Scientist: The target is an acyl-CoA thioesterase from Bacteroidales: MTLLERLNKFDRFAASNGIRITHIEEGFAKAEMDVEERHLNGAGVCQGGAIFTLADLAFAAVSNTHGAMSVGISNSITYHKSAKLGDHLTAECTEVFEHHKLPSCSMMVRNQDGTLIASATGLAYSTKAQMEVDGLM

The starting minibinder is: GLSQAEVNARFEELIAGYSGEEQKAMRRLHAVMNKVMTEPDDADASEENMRQIQEAMAALAGVQGQEETLEVVLALVELLEKLQ

Predicted starting complex, target first:
Amino acid sequence: MTLLERLNKFDRFAASNGIRITHIEEGFAKAEMDVEERHLNGAGVCQGGAIFTLADLAFAAVSNTHGAMSVGISNSITYHKSAKLGDHLTAECTEVFEHHKLPSCSMMVRNQDGTLIASATGLAYSTKAQMEVDGLM
Amino acid sequence: GLSQAEVNARFEELIAGYSGEEQKAMRRLHAVMNKVMTEPDDADASEENMRQIQEAMAALAGVQGQEETLEVVLALVELLEKLQ
């Protein structure tokens, strides 16, 4: 199975919330979700944790494109604007510094109108274990 | 690429404006990251290296904050990737 298929199948938290990777290439990935009632917090807007999960899934996609299995060790996210019921959210992740042990990425989450909902930075550690996949997509 | 001596000199310049307490934590982080980014990866070291990075990051975050600490880590990755 490809990296896209593996992540979309085995990240069960993301999958159960309708959060999925839609594109992967070396150094770049997209993940997407539709904001549904199950994602709303007590104020009636999309839960920050769902937005974080979307960004983190895109980050996992990019950080695992180099062959080694990578685990996230630090993330920072800033929420700029609320996402609302019915919004379509896209997280784009771009690798900032390529290093075989410490991949680092920038993530941007936008709605269907191109409005910046959140921005994030991630640092991963590449383990000795290898991603056993048949290509990226 | 840069020699270890040149990287070390640039690191000292990078941290010169920070407090002594911050500099102490930054030197610990630099030492761990320099080791991780230059040593061969093997099973015995991999989990220990990850633990040491996380502990060094936690120590720095206790002095200056988590977001500032991530900025320092990224600056160190940028510097250390220049080693030969």

Colleague: All structures and outcomes here are computed predictions, with no binding measurements behind them.

Scientist: How does the binder change L74I affect the thermodynamic favourability of binding?

Colleague: It is predicted to be essentially unaffected, so the starting design remains the current lead. On helix 4, L74 only grazes the target's F97 and S104. Isoleucine rests against both, but the closer fit brings no clear benefit.

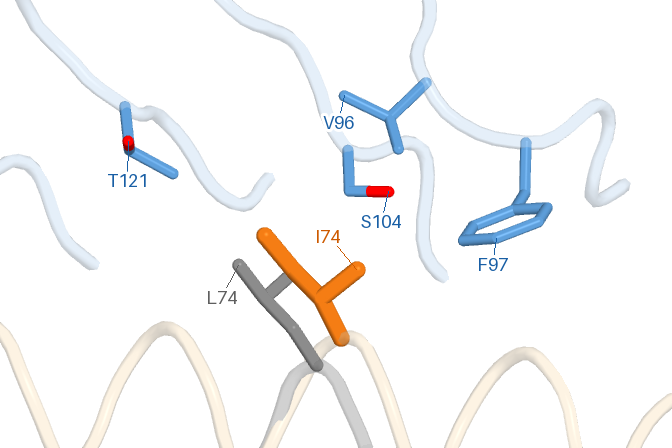
L74I beside target V96, F97, S104 and T121, with the old side chain gray, the new one orange and target residues blue. Throughout, dashed lines are the polar contacts of just the one model drawn; the text follows the consensus of the predictions, so the two can differ.

Scientist: Would S46V, Q54E and E81N together be a step backward?

Colleague: No, the prediction is more like standing still. On helix 3, V46 settles against the target's Y125 and T127, while N81 on helix 4 hydrogen bonds to the backbone of target E98. However, binder E54 and M50 draw away from target I73, so gains and losses may cancel.

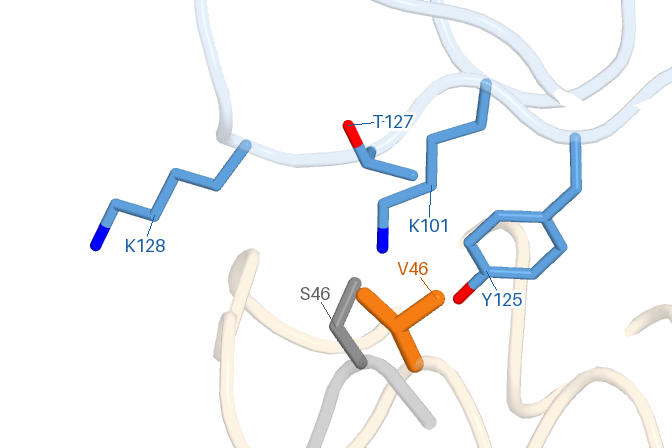
S46V with target K101, Y125, T127 and K128.

Scientist: How do M50W and Q54W alter the interaction with the target?

Colleague: The predicted interaction is diminished. Binder M50 lies against target V71, I73 and Y125, and Q54 also leans on I73. Neither tryptophan can be placed reliably. Two large rings may crowd this strand surface, though that is only an inference.

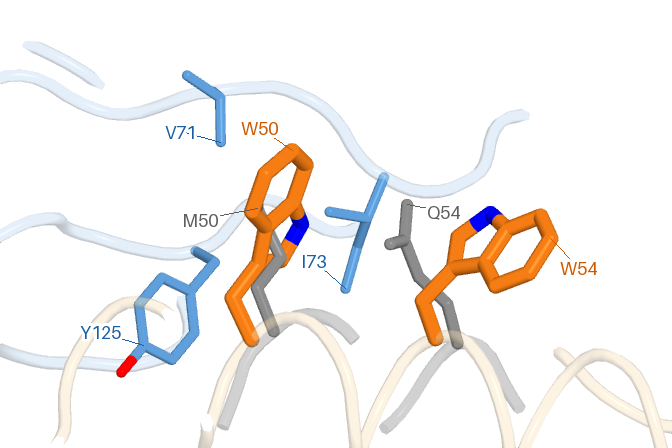
M50W and Q54W with target V71, I73 and Y125.

Scientist: If I drop the variant with S46H and V77F, would I miss a better binder?

Colleague: No, predicted binding declines. Binder S46 sits at the edge of target Y125, T127 and K128, and binder V77 touches target L102. Both replacements are bulkier, but their positions are uncertain, so the contacts cannot explain the decline.

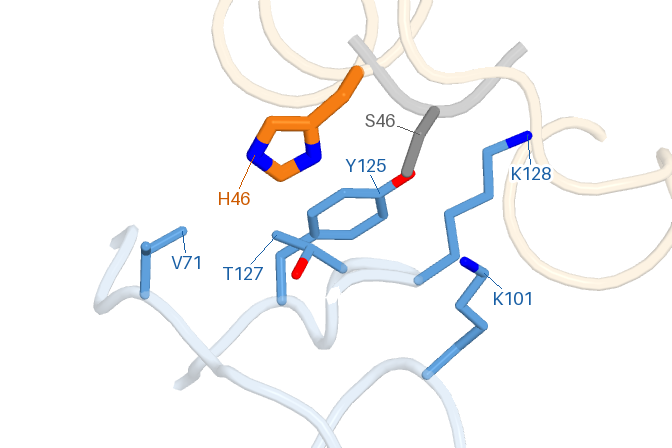
S46H with target V71, K101, Y125, T127 and K128.

Scientist: Is binding lost with N49F and M50I?

Colleague: No, it is predicted to be preserved, and the current lead stays. Binder F49 lies against target Y125, as the asparagine does. I50 keeps target I73 and Y125 but lacks methionine's reach to V71. This patch seems to tolerate the hydrophobic pair without rewarding it.

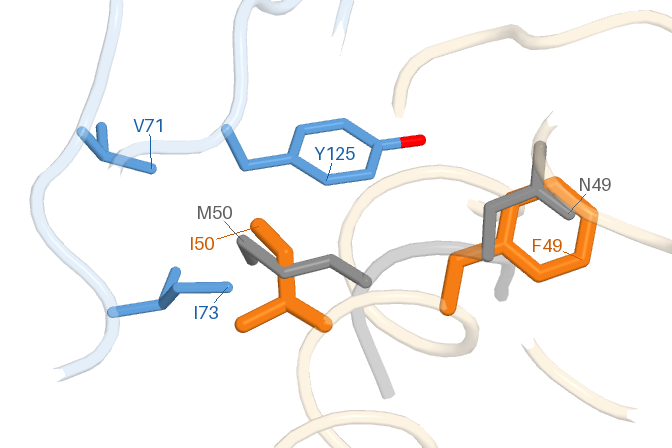
M50I and N49F with target V71, I73 and Y125.

Scientist: For I53R with Q54I, in which direction does binding move, if any?

Colleague: Downward: modelled binding deteriorates. Binder I53 rests on target I73 and Y125, with Q54 alongside on I73, and neither replacement has a dependable placement. A charge at 53 may suit this hydrophobic spot poorly, but its effect cannot be separated from that of Q54I.

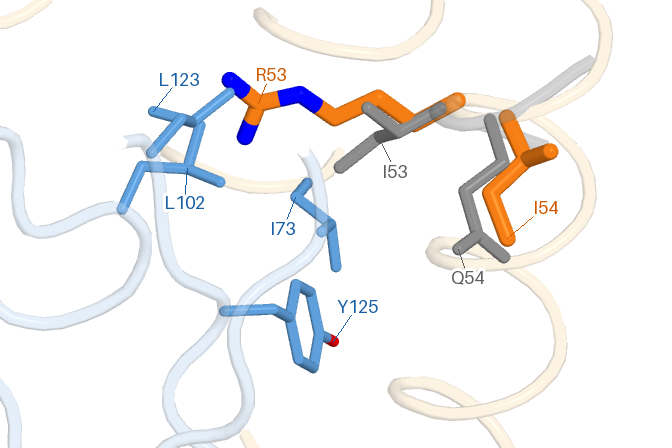
I53R and Q54I laid onto the earlier design's pose, with target I73, L102, L123 and Y125.

Scientist: What does L70M do to the favourability of binding?

Colleague: It goes up in the prediction, making this the current lead. On helix 4, leucine touches target T121, while methionine also reaches G122. A longer, flexible chain may fit the space over that glycine, apparently outweighing the contacts lost between binder M57 and target L123, and binder V77 and target L102.

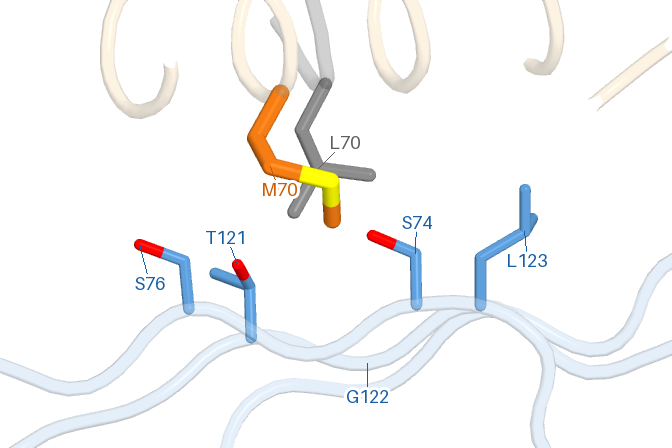
L70M with target S74, S76, T121, G122 and L123.

Scientist: Would M50L with E78D set this binder back?

Colleague: Yes, predicted binding worsens greatly. Binder M50 covers the patch around target V71, and E78 lies against target F97. Both replacements are shorter and might fail to reach, but the modelled arrangement is too uncertain to show that.

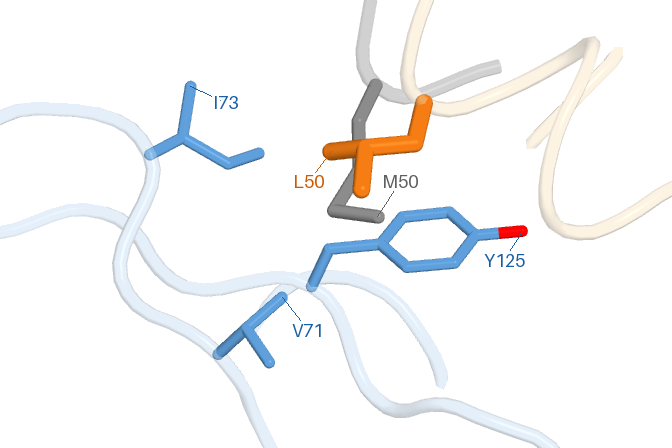
M50L with target V71, I73 and Y125.

Scientist: Tell me how M33W and N49V alter the interaction.

Colleague: It is predicted to be sharply diminished. M33, on helix 2, just brushes target L102, while binder N49 hydrogen bonds to target Y125 in the current lead. Valine's side chain cannot make that bond, and tryptophan may be too large. Neither is placed with confidence, so the cause stays open.

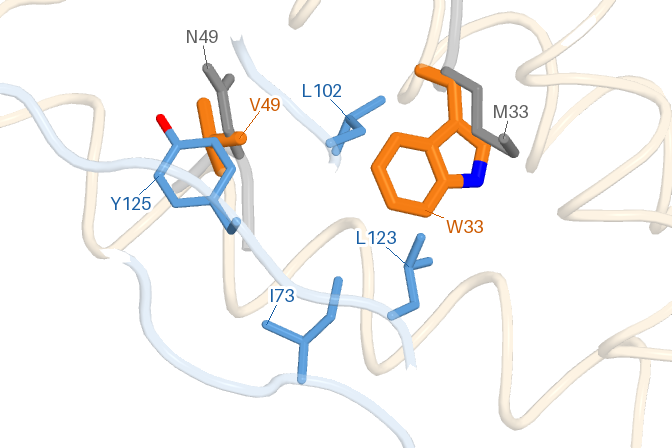
N49V and M33W with target I73, L102, L123 and Y125.

Scientist: Would leaving out M33Q with E81F mean missing a better binder?

Colleague: No, binding is expected to decline. Binder Q33 sits closer to target L102, and F81 adds target H99 to the existing F97 contact. Elsewhere, binder M50, V73 and V77 lose target V71, L123 and F97, respectively. The local gains may come at the expense of the wider fit.

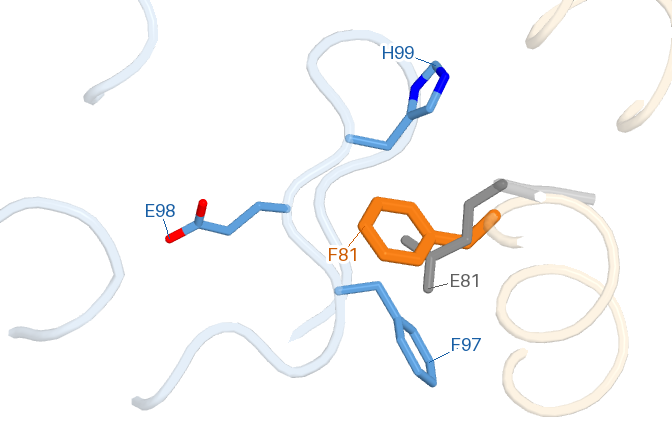
E81F with target F97, E98 and H99.

Scientist: Is any binding lost with M37K and E81D?

Colleague: Yes, computed binding declines. Binder M37 nestles against H99 and L102 in a target loop, whereas lysine only skims H99. The shorter D81 gives up glutamate's contact with target F97. Both changes plausibly loosen the hold on this loop.

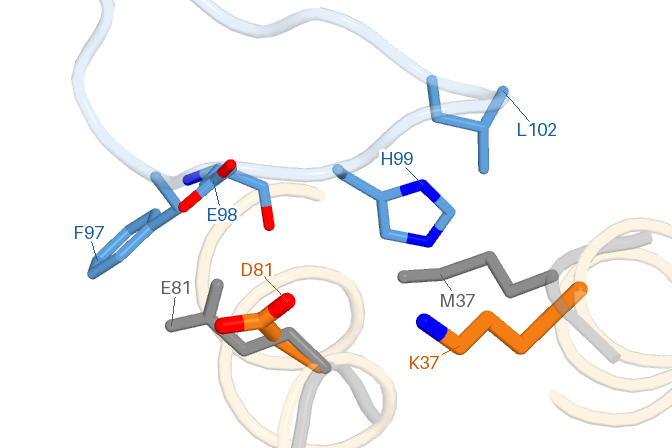
E81D and M37K with target F97, E98, H99 and L102.

Scientist: Which way, if any, does binding move with M33L and S46D?

Colleague: Upward: predicted binding improves, and both changes enter the current lead. Binder residue 33 hardly meets target L102 either way. S46 simply rests on target Y125, but aspartate forms a salt bridge with target K101, hydrogen bonds to Y125 and the K128 backbone, and touches T127. That polar network is the likelier cause, although S46D is not isolated.

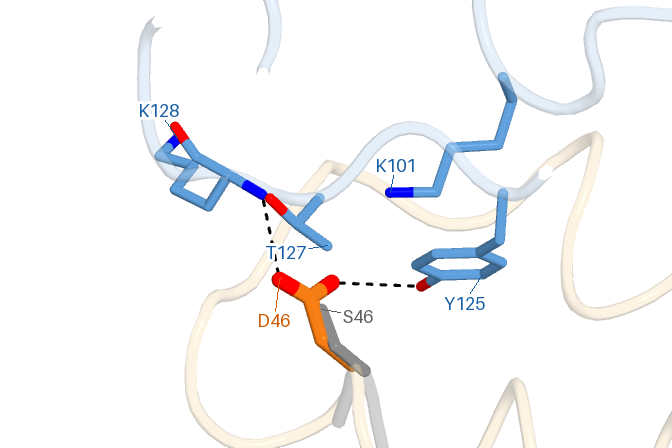
S46D with target K101, Y125, T127 and K128.

Scientist: How is the favourability of binding affected by L74F?

Colleague: It goes up a great deal in the prediction, and this becomes the current lead. Leucine touches target T121, whereas phenylalanine spreads across V96, F97, S104, C105, T121 and G122. The ring appears to fill a hollow between loop and strands that leucine and isoleucine cannot. Binder Q66 also gains a hydrogen bond to the backbone of target N75.

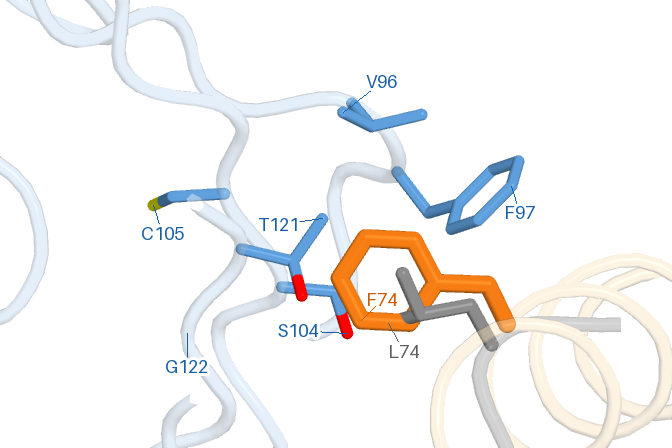
L74F with target V96, F97, S104, C105, T121 and G122.

Scientist: Would N49A with F74L be a step backward?

Colleague: Yes, modelled binding becomes far worse. Binder L74 retreats to target T121, A49 cannot hydrogen bond to target Y125, and Q66 loses its bonds to target S74 and N75. Given the previous variant, removing the ring probably explains much of the drop.

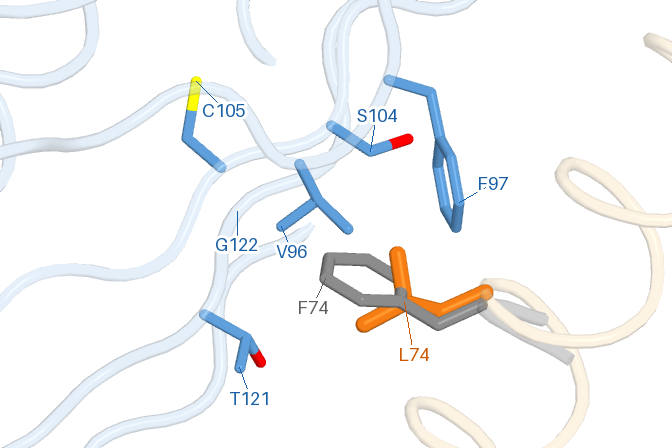
F74L with target V96, F97, S104, C105, T121 and G122.

Scientist: How do L33M, I53L and E81M alter the interaction?

Colleague: The predicted interaction is enhanced, and all three pass into the current lead. Binder M81 lies along target F97, E98 and H99, which glutamate only brushes. L53 keeps target I73 but misses Y125 here, and the restored M33 stays at the fringe of target L102. Better packing on the loop may be responsible, but the changes share the credit.

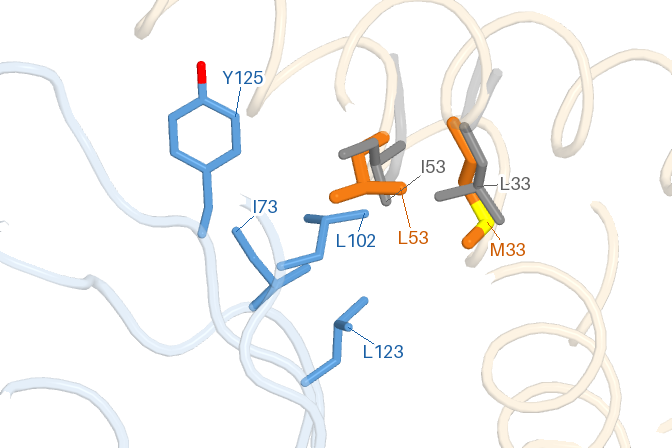
I53L and L33M with target I73, L102, L123 and Y125.

Scientist: Suppose I drop Q54R with V73A. Would I miss a better binder?

Colleague: Yes, keep it: it is predicted to bind better and becomes the current lead. Binder R54 retains glutamine's contact with target I73 and adds a hydrogen bond to the G72 backbone. Binder A73 largely gives up valine's contact with target L123. The new bond may help, or the smaller residue may let helix 4 settle.

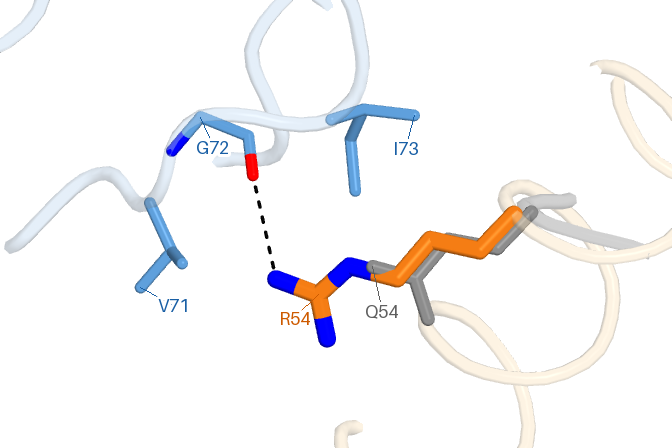
Q54R with target V71, G72 and I73.

Scientist: Is binding lost with E67S?

Colleague: No, it is preserved in the prediction, and the current lead keeps E67. Either side chain only grazes target S76, which suggests this position contributes little.

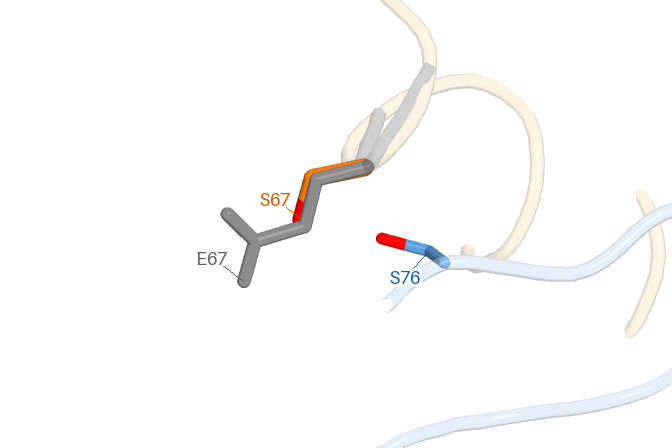
E67S with target S76.

Scientist: For L53I, Q66P and A73V, what is the direction of any change in binding?

Colleague: Steeply downward, according to the prediction. Binder I53 keeps target Y125 but loses I73, while binder V73 regains target L123. Q66 hydrogen bonds to target S74 and the N75 backbone, whereas proline makes no lasting contact and could also disturb helix 4. It is a plausible cause, though not an isolated one.

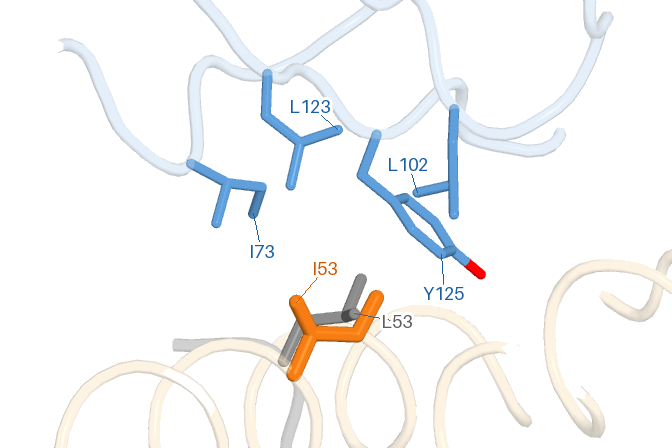
L53I with target I73, L102, L123 and Y125.

Scientist: How does F74S affect the favourability of binding?

Colleague: It is predicted to go down, so the current lead keeps F74. Serine scarcely reaches target V96, F97 and S104 and loses C105, T121 and G122. Binder V77 also slips off target F97. A small polar side chain presumably leaves the hollow unfilled.

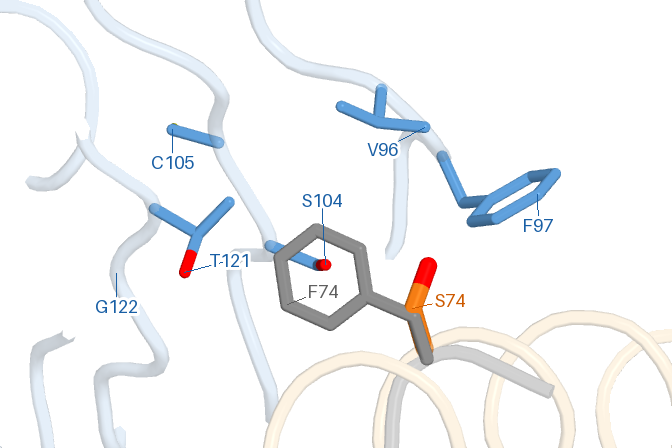
F74S with target V96, F97, S104, C105, T121 and G122.

Scientist: Which design ranks best overall?

Colleague: The one carrying S46D, I53L, Q54R, L70M, V73A, L74F and E81M. It is predicted to bind far better than the start, with a confidently modelled interface: GLSQAEVNARFEELIAGYSGEEQKAMRRLHAVMNKVMTEPDDADADEENMRQLREAMAALAGVQGQEETMEVAFALVELLMKLQ

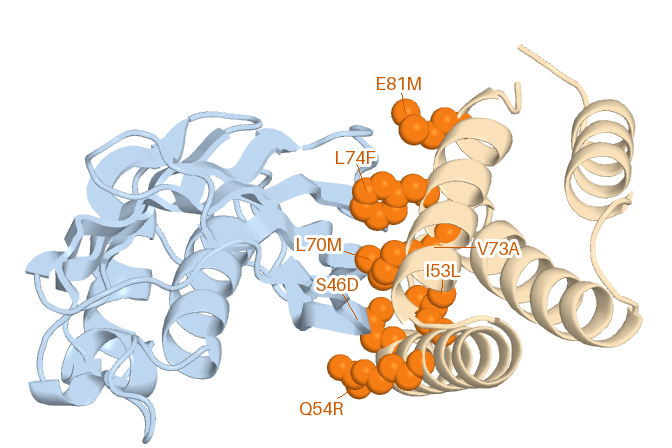
The whole final complex, with the target pale blue, the binder pale orange and side chains that differ from the start as orange spheres.

Scientist: So what does this target want from a binder?

Colleague: The predictions most clearly favor phenylalanine at binder position 74, between target F97 and the strands bearing S104 and T121, and methionine at 70, over target G122. Each is supported by a single change.

The other preferences are inferred from combined changes. Binder M50 and L53 provide hydrophobic cover around target I73 and Y125, while binder M37 and M81 lay flexible nonpolar chains along the target loop from F97 to L102. Around that packing, the predictions favor polar groups with specific partners: aspartate at 46 for target K101, Y125 and the K128 backbone, asparagine at 49 for target Y125, arginine at 54 for the target G72 backbone, and glutamine at 66 for target S74 and the N75 backbone. Alanine suffices at binder position 73.

They disfavor shrinking binder F74. With less certainty about the individual changes, they also disfavor tryptophan at binder positions 33, 50 or 54, positive charge at 37 or 53, and proline at 66. Bulk alone does not seem to be enough, since the variants with phenylalanine at 49, 77 or 81 bring no predicted gain.